Scientist: The target is the bacterial NIF system FeS cluster assembly NifU C-terminal domain-containing protein.

Target sequence: MKPVMSEKAQLVAEDVAPEDREIADQIKDLLETRVRPAVAGDGGDIIFRGFRDGVVTLKMQGSCAGCPSSTATLKHGIENLLKHYIPEVQSVTQAA

Starting nanobody, numbered sequentially along the chain: QVKLEESGGGSVQTGGSLRLTCAASGRSFSLYNMGWFRQAPGKEREFVSGISWRGGITGYADSVKGRFTISRDNAKNTVDLQMNSLKPEDTAIYYCAATSIFGDIRDESEYQYWGQGTQVTVSS

The predicted pose of the binder on its target:
């Protein structure tokens, strides 16, 4: 596997400091188990992009990315979930 | 942000019925899972019933299964709890609450928005 990507299995480079890898894995586990299943029914998806200085960066894709008010509500829901279980998380932001 | 207001509480005799309604105001009600909780005097607040944002998943505390029915109407921004075969141990303040679509409907700690509560009293 290349450190950059193949077309189908493309991995977006994550912005995570080495010392935060375990925290990032906890974030990704919650996203995988609680967030992605909930949005998949509407054709939505969430991609983890990084964790730095308490800020989780996510990319929202598909149908849940198309409505600004739905996007804001979903972002706040993810933020509340992560902050509830992972003390190091302070906020969530959406990647461009 | 969602603001919640319960109604329909009151007094009823054992075996009676009440219907509680939670009216939600604010944006994106259809993107919240909803729950009913209750607190009897001297006891901790406990889960009663919950319903997912699309209504396809419902949950009930064992003590109310078969007697209570939760439903929602996203066009009216309401959640109802139909309470049948009421018992004195159902006496409590009943709270409506909301969590995101990512929230576990049974986990009180994940609920962010709460109503003021409505009193239900069931006499012998």

Colleague: Every structure here is computed rather than measured, as is every gain, loss or tie in binding.

Scientist: In the first trial, which way do Leu31Ser and Glu110Leu shift the binder's affinity?

Colleague: Sharply downward, by prediction, with no reliable pose. In the parent sequence, Leu31 in CDR1 rests against the target's Ser70 and Thr73. Glu110 in CDR3 forms a salt bridge with the target's Arg34, and both hydrogen-bonds to and lies against its Tyr85. Serine offers less packing surface and leucine has no charge, so either could be responsible.

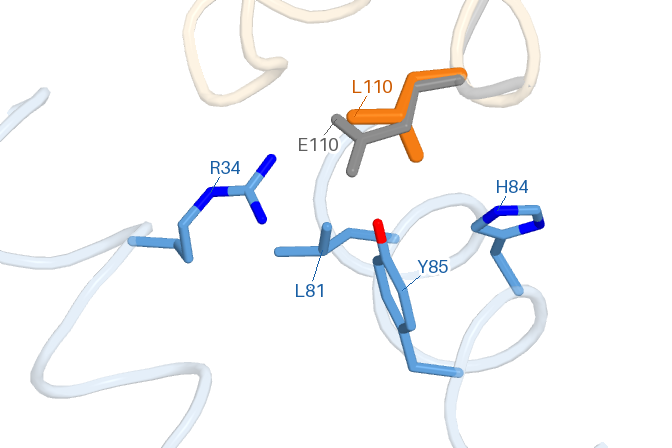
Glu110Leu laid onto the parent pose near the target's Arg34, Leu81, His84 and Tyr85, with the old side chain gray, the new one orange and the target blue. The close-ups each come from a single predicted structure, whose polar contacts are dashed; the text goes by what most predictions agree on, which may be fewer bonds.

Scientist: Where do Ser109Thr and Glu110Asp push binding?

Colleague: Far down in the prediction, again without a dependable pose. Ser109 in CDR3 hydrogen-bonds to the target's His84, and threonine retains a hydroxyl. Aspartate keeps the charge of Glu110 but is one carbon shorter, perhaps too short for the target's Arg34 and Tyr85.

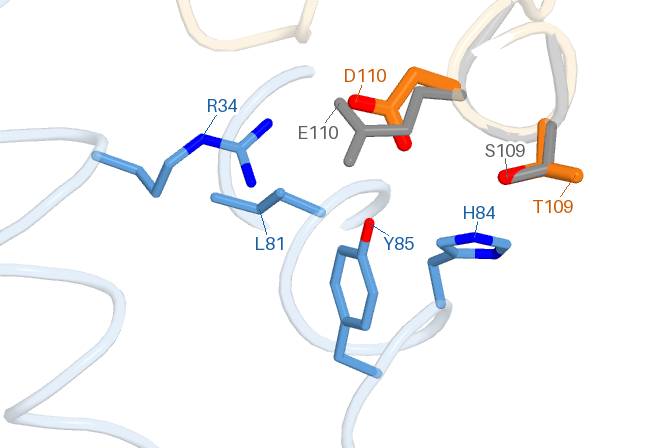
Glu110Asp and Ser109Thr laid onto the parent pose near the target's Arg34, His84 and Tyr85.

Scientist: Is the variant with Arg54Lys and Asp107Gly an improvement?

Colleague: No, it is a large predicted step backward, and its placement is uncertain. Arg54 in CDR2 forms a salt bridge with the target's Asp42, while Asp107 in CDR3 hydrogen-bonds to the target's Tyr85. Lysine stays positive, but glycine gives up that hydrogen bond and may loosen the loop.

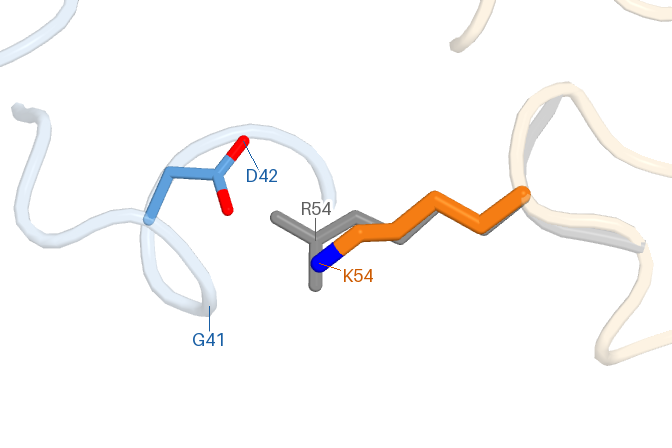
Arg54Lys laid onto the parent pose near the target's Gly41 and Asp42.

Scientist: Do Phe102Ile and Gln112Tyr, both in CDR3, make a weaker binder?

Colleague: Yes, much weaker as modelled, with no convincing pose. Phe102 nestles among the target's helical residues Val35, Ala38, Val39, Leu74, Gly77 and Ile78, and its backbone hydrogen-bonds to the target's Arg34. Isoleucine may fill this hydrophobic pocket poorly. Tyrosine also adds bulk where Gln112 meets the target's Asn80, so the cause is unresolved.

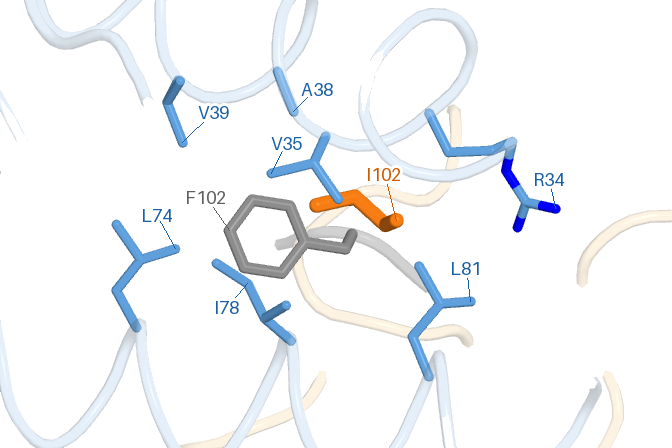
Phe102Ile with the target's Val35, Ala38, Val39, Leu74 and Ile78.

Scientist: What do Ser100Gly and Gly103Asp do to the strength of the complex?

Colleague: They are predicted to weaken it greatly, leaving no trustworthy pose. In CDR3, Ser100 sits against the target's Gly77, and Gly103 only grazes the target's Arg34. An acid near arginine sounds attractive, but these positions flank the pocket-filling Phe102, and changing their flexibility could misplace it.

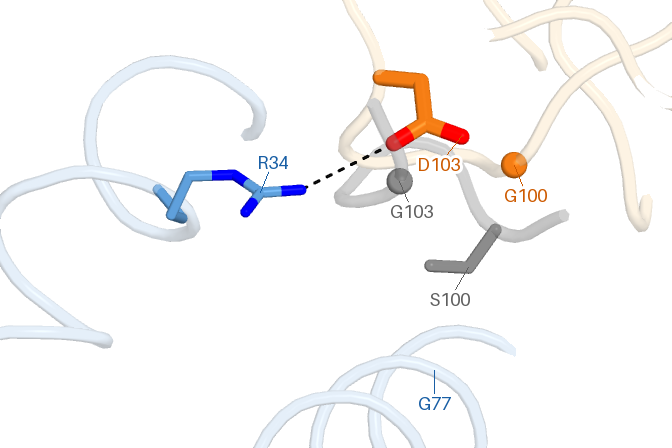
Gly103Asp and Ser100Gly with the target's Arg34 and Gly77.

Scientist: Which way does affinity move with Trp53His and Phe102Trp?

Colleague: Steeply downward, according to the prediction. In CDR2, Trp53 brushes the target's Ala38 and Asp42, while histidine brushes only Asp42. Trp102 keeps most of the pocket contacts, trades packing on the target's Ala38 for Arg34, and adds a hydrogen bond to the backbone of its Val35. The binder's Leu31 also reaches the target's Leu74. These contacts don't explain the drop, though the larger ring may fit awkwardly.

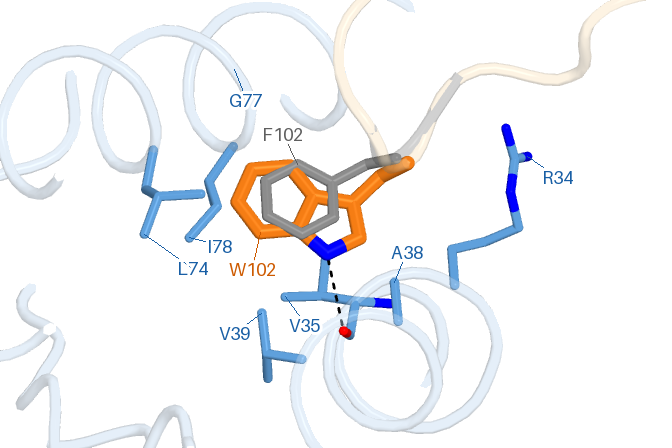
Phe102Trp with the target's Arg34, Val35, Ala38, Val39, Leu74 and Ile78.

Scientist: In which direction does Trp53His with Ser109Thr push binding?

Colleague: Upward, by prediction, and both substitutions enter the parent sequence. His53 now hydrogen-bonds to the target's Asp42, Thr109 preserves the hydrogen bond to the target's His84, and the binder's Leu31 gains packing against the target's Leu74. Neither substitution can take sole credit. Their tolerance here does suggest that Phe102Trp and Glu110Asp are the harmful partners in the earlier pairings.

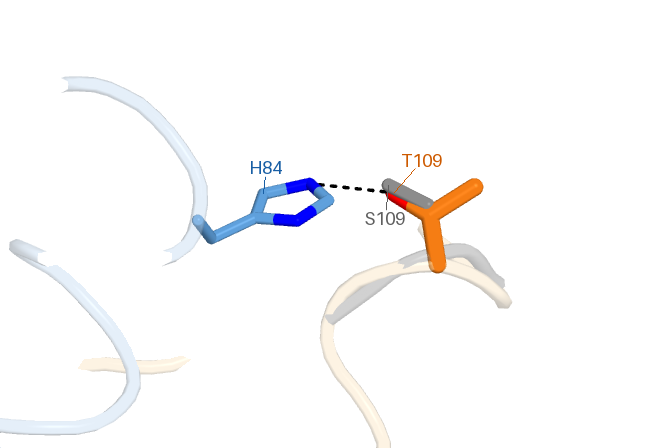
Ser109Thr with the target's His84.

Scientist: Do Ser28Asp and Gln112Asp improve on this new parent sequence?

Colleague: Yes, they are a predicted improvement, and both carry forward. Asp28 in CDR1 keeps serine's hydrogen bond and packing with the target's Thr73. Asp112 still lies against the target's Asn80 and now hydrogen-bonds to it, as suits a carboxylate facing an amide. The binder's Arg27 also picks up a hydrogen bond to the target's Ser69. The gain belongs to the pair.

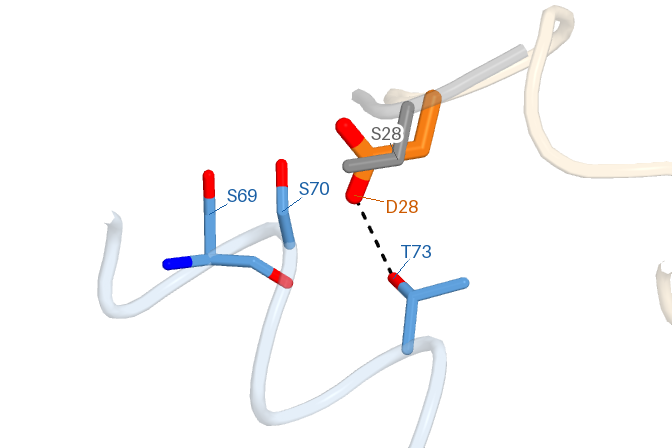
Ser28Asp with the target's Ser69, Ser70 and Thr73.

Scientist: Is the binder weaker with Tyr32Ser and Phe102Asp?

Colleague: Yes, far weaker in the prediction, which settles on no clear pose. Tyr32 in CDR1 leans on the target's Thr73, and serine has no ring to offer. Aspartate at 102 would bring a charge into the hydrophobic pocket, which is usually costly.

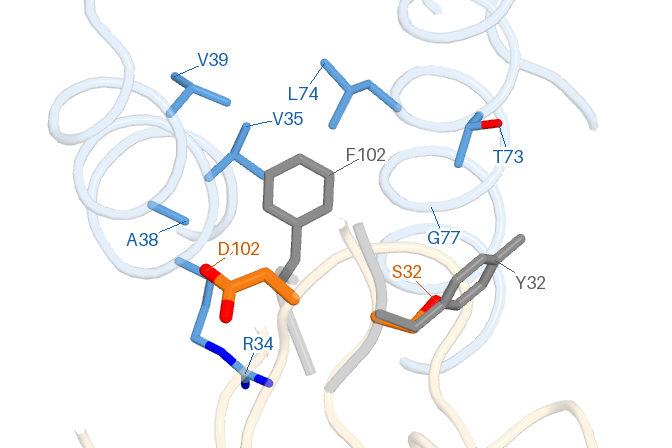
Phe102Asp and Tyr32Ser laid onto the parent pose near the target's Val35, Ala38, Val39, Thr73 and Leu74.

Scientist: How do Asp28Gly and Ser100Gly affect the strength of the complex?

Colleague: They weaken the modelled complex greatly, and the pose shifts. Gly28 loses hold of the target's Thr73, and Gly100 leaves the target's Gly77 to skim its Asn80. The binder's Arg27, Leu31 and Tyr32 lose their respective contacts with the target's Ser69, Ser70 and Thr73. Instead, Leu31 and Tyr32 meet the target's His76, and the binder's Ile101 meets Thr73. The small side chains that are removed may help keep the loops aligned.

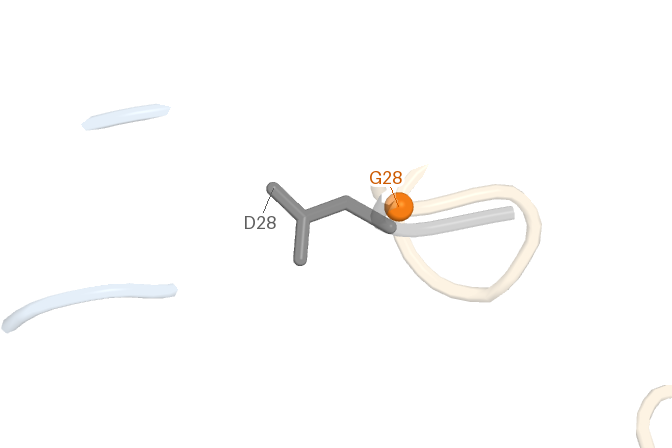
Asp28Gly, with the old binder laid onto the new pose and no target residue near enough to draw.

Scientist: What shift in affinity do you expect from Leu31Asn and Arg54Ser?

Colleague: A large downward one is predicted. Leu31 covers the target's Ser70, Thr73 and Leu74, whereas the polar Asn31 only grazes Ser70 and Thr73. Ser54 gives up the salt bridge to the target's Asp42, and the binder's Arg27 loses its bond to the target's Ser69. This trial cannot say which loss matters.

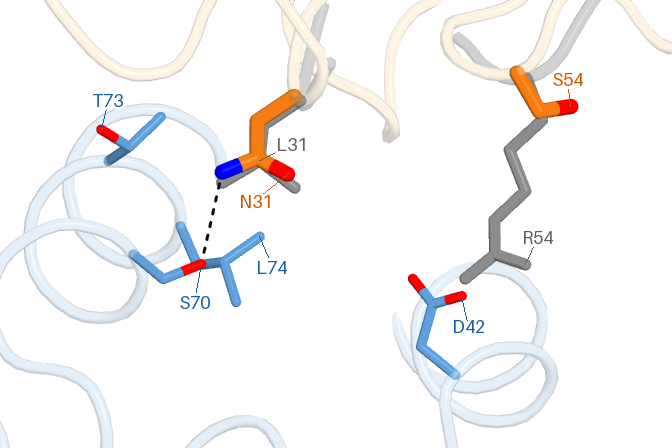
Leu31Asn and Arg54Ser with the target's Asp42, Ser70, Thr73 and Leu74.

Scientist: Where do Phe102Asp and Asp112Asn take binding?

Colleague: A long way down, computationally, with no credible pose. Asparagine at 112 could in principle still hydrogen-bond to the target's Asn80. The likelier cause is again the carboxylate replacing Phe102 among nonpolar side chains, although it is never tested alone.

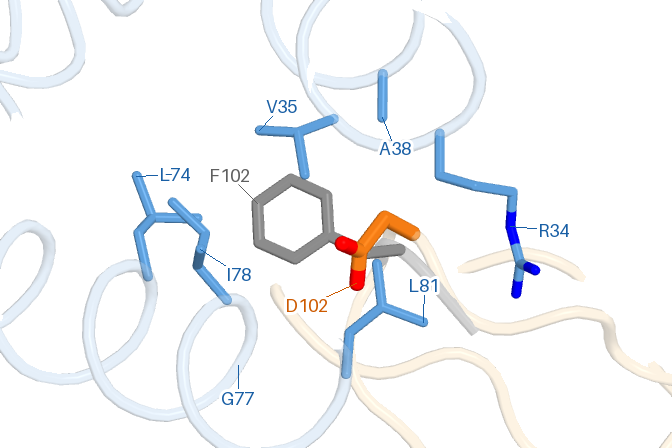
Phe102Asp laid onto the parent pose near the target's Val35, Ala38, Leu74, Ile78 and Leu81.

Scientist: Are Thr109Val and Asp112Glu an improvement?

Colleague: No, a predicted step backward. Valine resembles threonine in shape and touches the target's His84, but has no hydroxyl for the hydrogen bond. The longer Glu112 leaves the target's Asn80 to bond and pack with its His76. That new partner apparently does not make up for what the pair gives away.

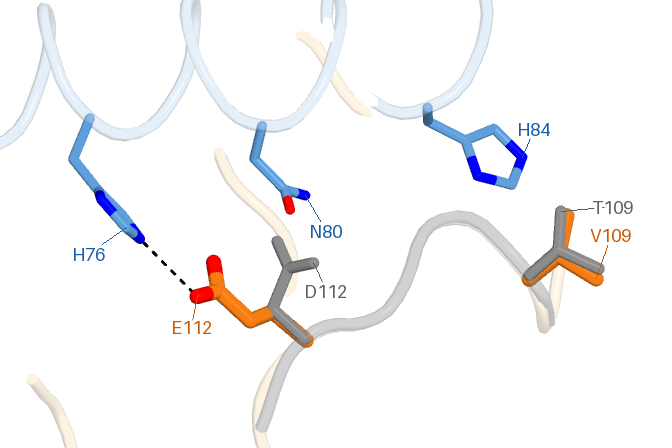
Asp112Glu and Thr109Val with the target's His76, Asn80 and His84.

Scientist: Do Asp28Ser and Leu31Gly leave a weaker binder?

Colleague: Yes, weaker as modelled, and in a shifted pose. Ser28 has no lasting contact, and Gly31 merely skims the target's His76. The binder's Arg27 moves from the target's Ser69 to His76, and its Ser100 bonds to the backbone of the target's Gly77. The binder's Tyr32 and Arg54 let go of the target's Thr73 and Asp42. Since Ser28 holds Thr73 in the starting design, the missing leucine is the likelier reason for the slip.

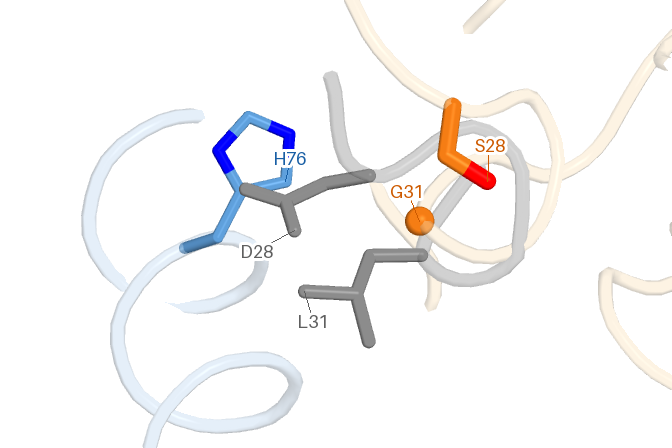
Leu31Gly and Asp28Ser near the target's His76, with the old binder laid onto the new pose.

Scientist: What happens to the strength of the complex with Ile101Pro and Asp107Asn?

Colleague: It is predicted to fall. Ile101 in CDR3 presses against the target's Ala38 and Leu74, which proline hardly reaches. Asn107 keeps the hydrogen bond to the target's Tyr85. Lost hydrophobic packing seems the better explanation, though proline's rigid backbone or the missing charge at 107 could contribute.

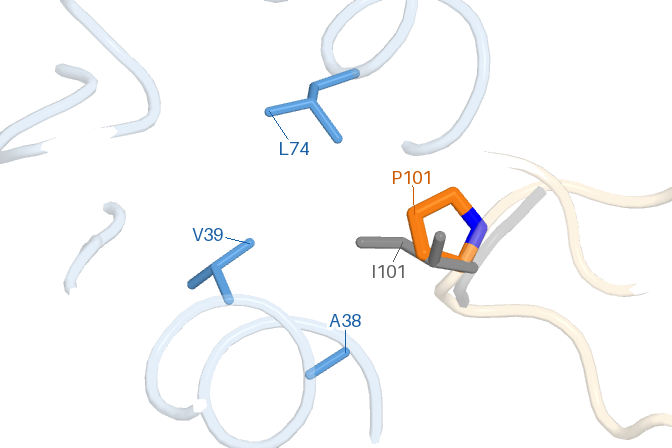
Ile101Pro with the target's Ala38, Val39 and Leu74.

Scientist: Which way do Arg27Phe and Leu31Ile shift affinity?

Colleague: Strongly downward, in the prediction. Phe27 cannot make arginine's hydrogen bond to the target's Ser69 and finds no stable contact. Ile31 keeps the target's Thr73 but loses Ser70 and Leu74, and the binder's Asp28 loses its hydrogen bond to Thr73. Isoleucine branches closer to the backbone than leucine, so shape may matter here as well as hydrophobicity.

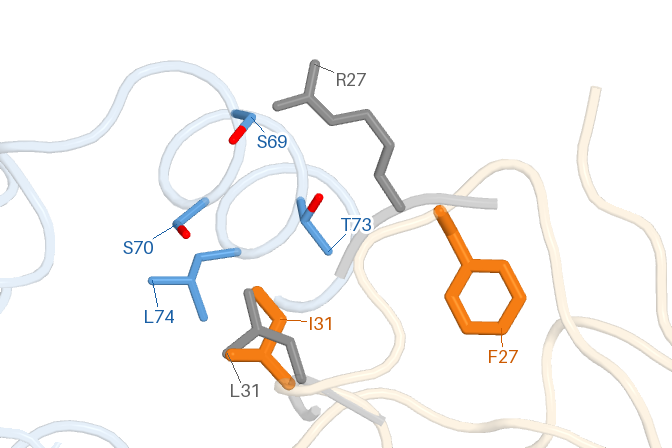
Leu31Ile and Arg27Phe with the target's Ser69, Ser70, Thr73 and Leu74.

Scientist: And in which direction do Leu31Arg and Glu110Asp push binding?

Colleague: Far downward, as computed, with the pose unresolved. Arginine puts a long, charged side chain where leucine packs closely against the target. Aspartate again shortens the reach toward the target's Arg34 and Tyr85. Either could suffice.

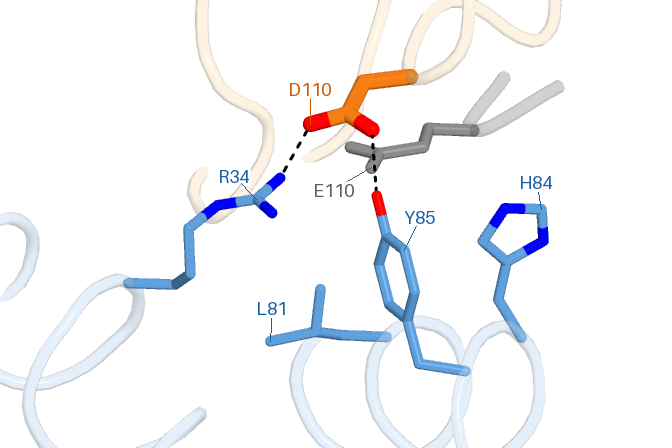
Glu110Asp with the target's Arg34, Leu81, His84 and Tyr85.

Scientist: Do Asp28Thr and Arg54Asn improve on the parent sequence?

Colleague: No, they are predicted to be roughly equal, so the parent sequence stays. Thr28 keeps the hydrogen bond and packing with the target's Thr73 and adds packing against its Ser69. Asn54 loses the salt bridge to the target's Asp42, and the binder's Arg27 loses its bond to Ser69. Those bonds therefore look dispensable, unless threonine compensates for them.

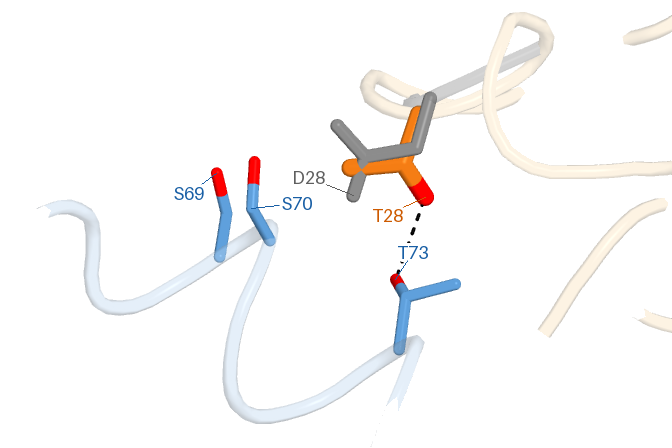
Asp28Thr with the target's Ser69, Ser70 and Thr73.

Scientist: Is the binder weaker with Leu31Asn and Tyr111Ile?

Colleague: Yes, it is expected to be much weaker. Asn31 retains the target's Thr73 but loses Ser70 and Leu74, and the binder's Arg27 again releases the target's Ser69. Position 111 in CDR3 has no persistent target contact with either side chain, though it may support the loop. The result fits a need for leucine at 31 without isolating it.

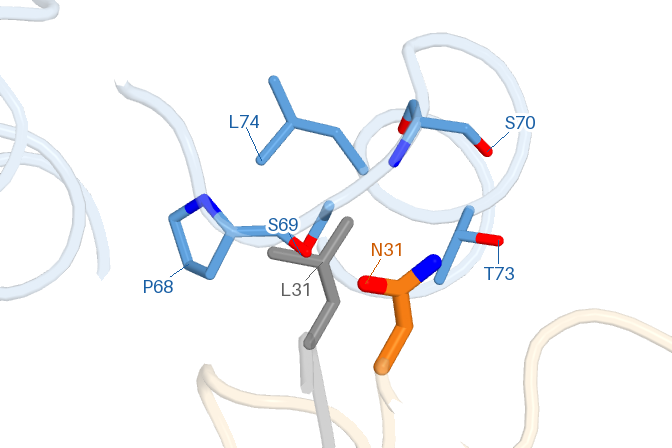
Leu31Asn with the target's Pro68, Ser69, Ser70, Thr73 and Leu74.

Scientist: Which design is best overall?

Colleague: The one carrying Ser28Asp, Trp53His, Ser109Thr and Gln112Asp. It is predicted to bind far better than the start, with a confidently modelled interface, although the hydrogen bond from its His53 to the target's Asp42 is not evident in the final structure.

Final sequence: QVKLEESGGGSVQTGGSLRLTCAASGRDFSLYNMGWFRQAPGKEREFVSGISHRGGITGYADSVKGRFTISRDNAKNTVDLQMNSLKPEDTAIYYCAATSIFGDIRDETEYDYWGQGTQVTVSS

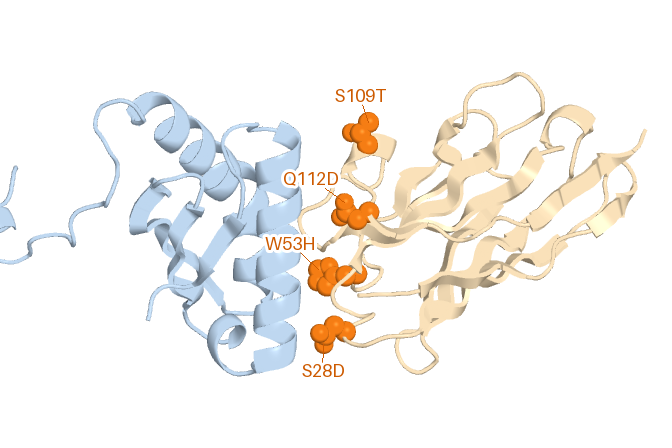
The whole final complex, with the target pale blue, the binder pale orange and the side chains that differ from the start as orange spheres.

Scientist: What does this target want from a binder?

Colleague: The predictions favor a closely fitted hydrophobic center against the target's helices. The binder's Phe102 fills the pocket around the target's Val35, Ala38, Val39, Leu74 and Ile78, with Ile101 beside it and Leu31 and Tyr32 covering the area around the target's Thr73.

Around that center, they favor polar groups of suitable length on the binder: glutamate at 110 for the target's Arg34 and Tyr85, aspartate at 107 for Tyr85, a hydroxyl at 109 for His84, aspartate at 112 for Asn80, and aspartate or threonine at 28 for Thr73. Histidine suits position 53, while the salt bridge from Arg54 appears more negotiable.

Because substitutions come in pairs, individual preferences remain inferences. With that caveat, the predictions argue against charging or resizing Phe102, replacing Leu31, shortening or neutralizing Glu110, and putting glycine at 100 or proline at 101.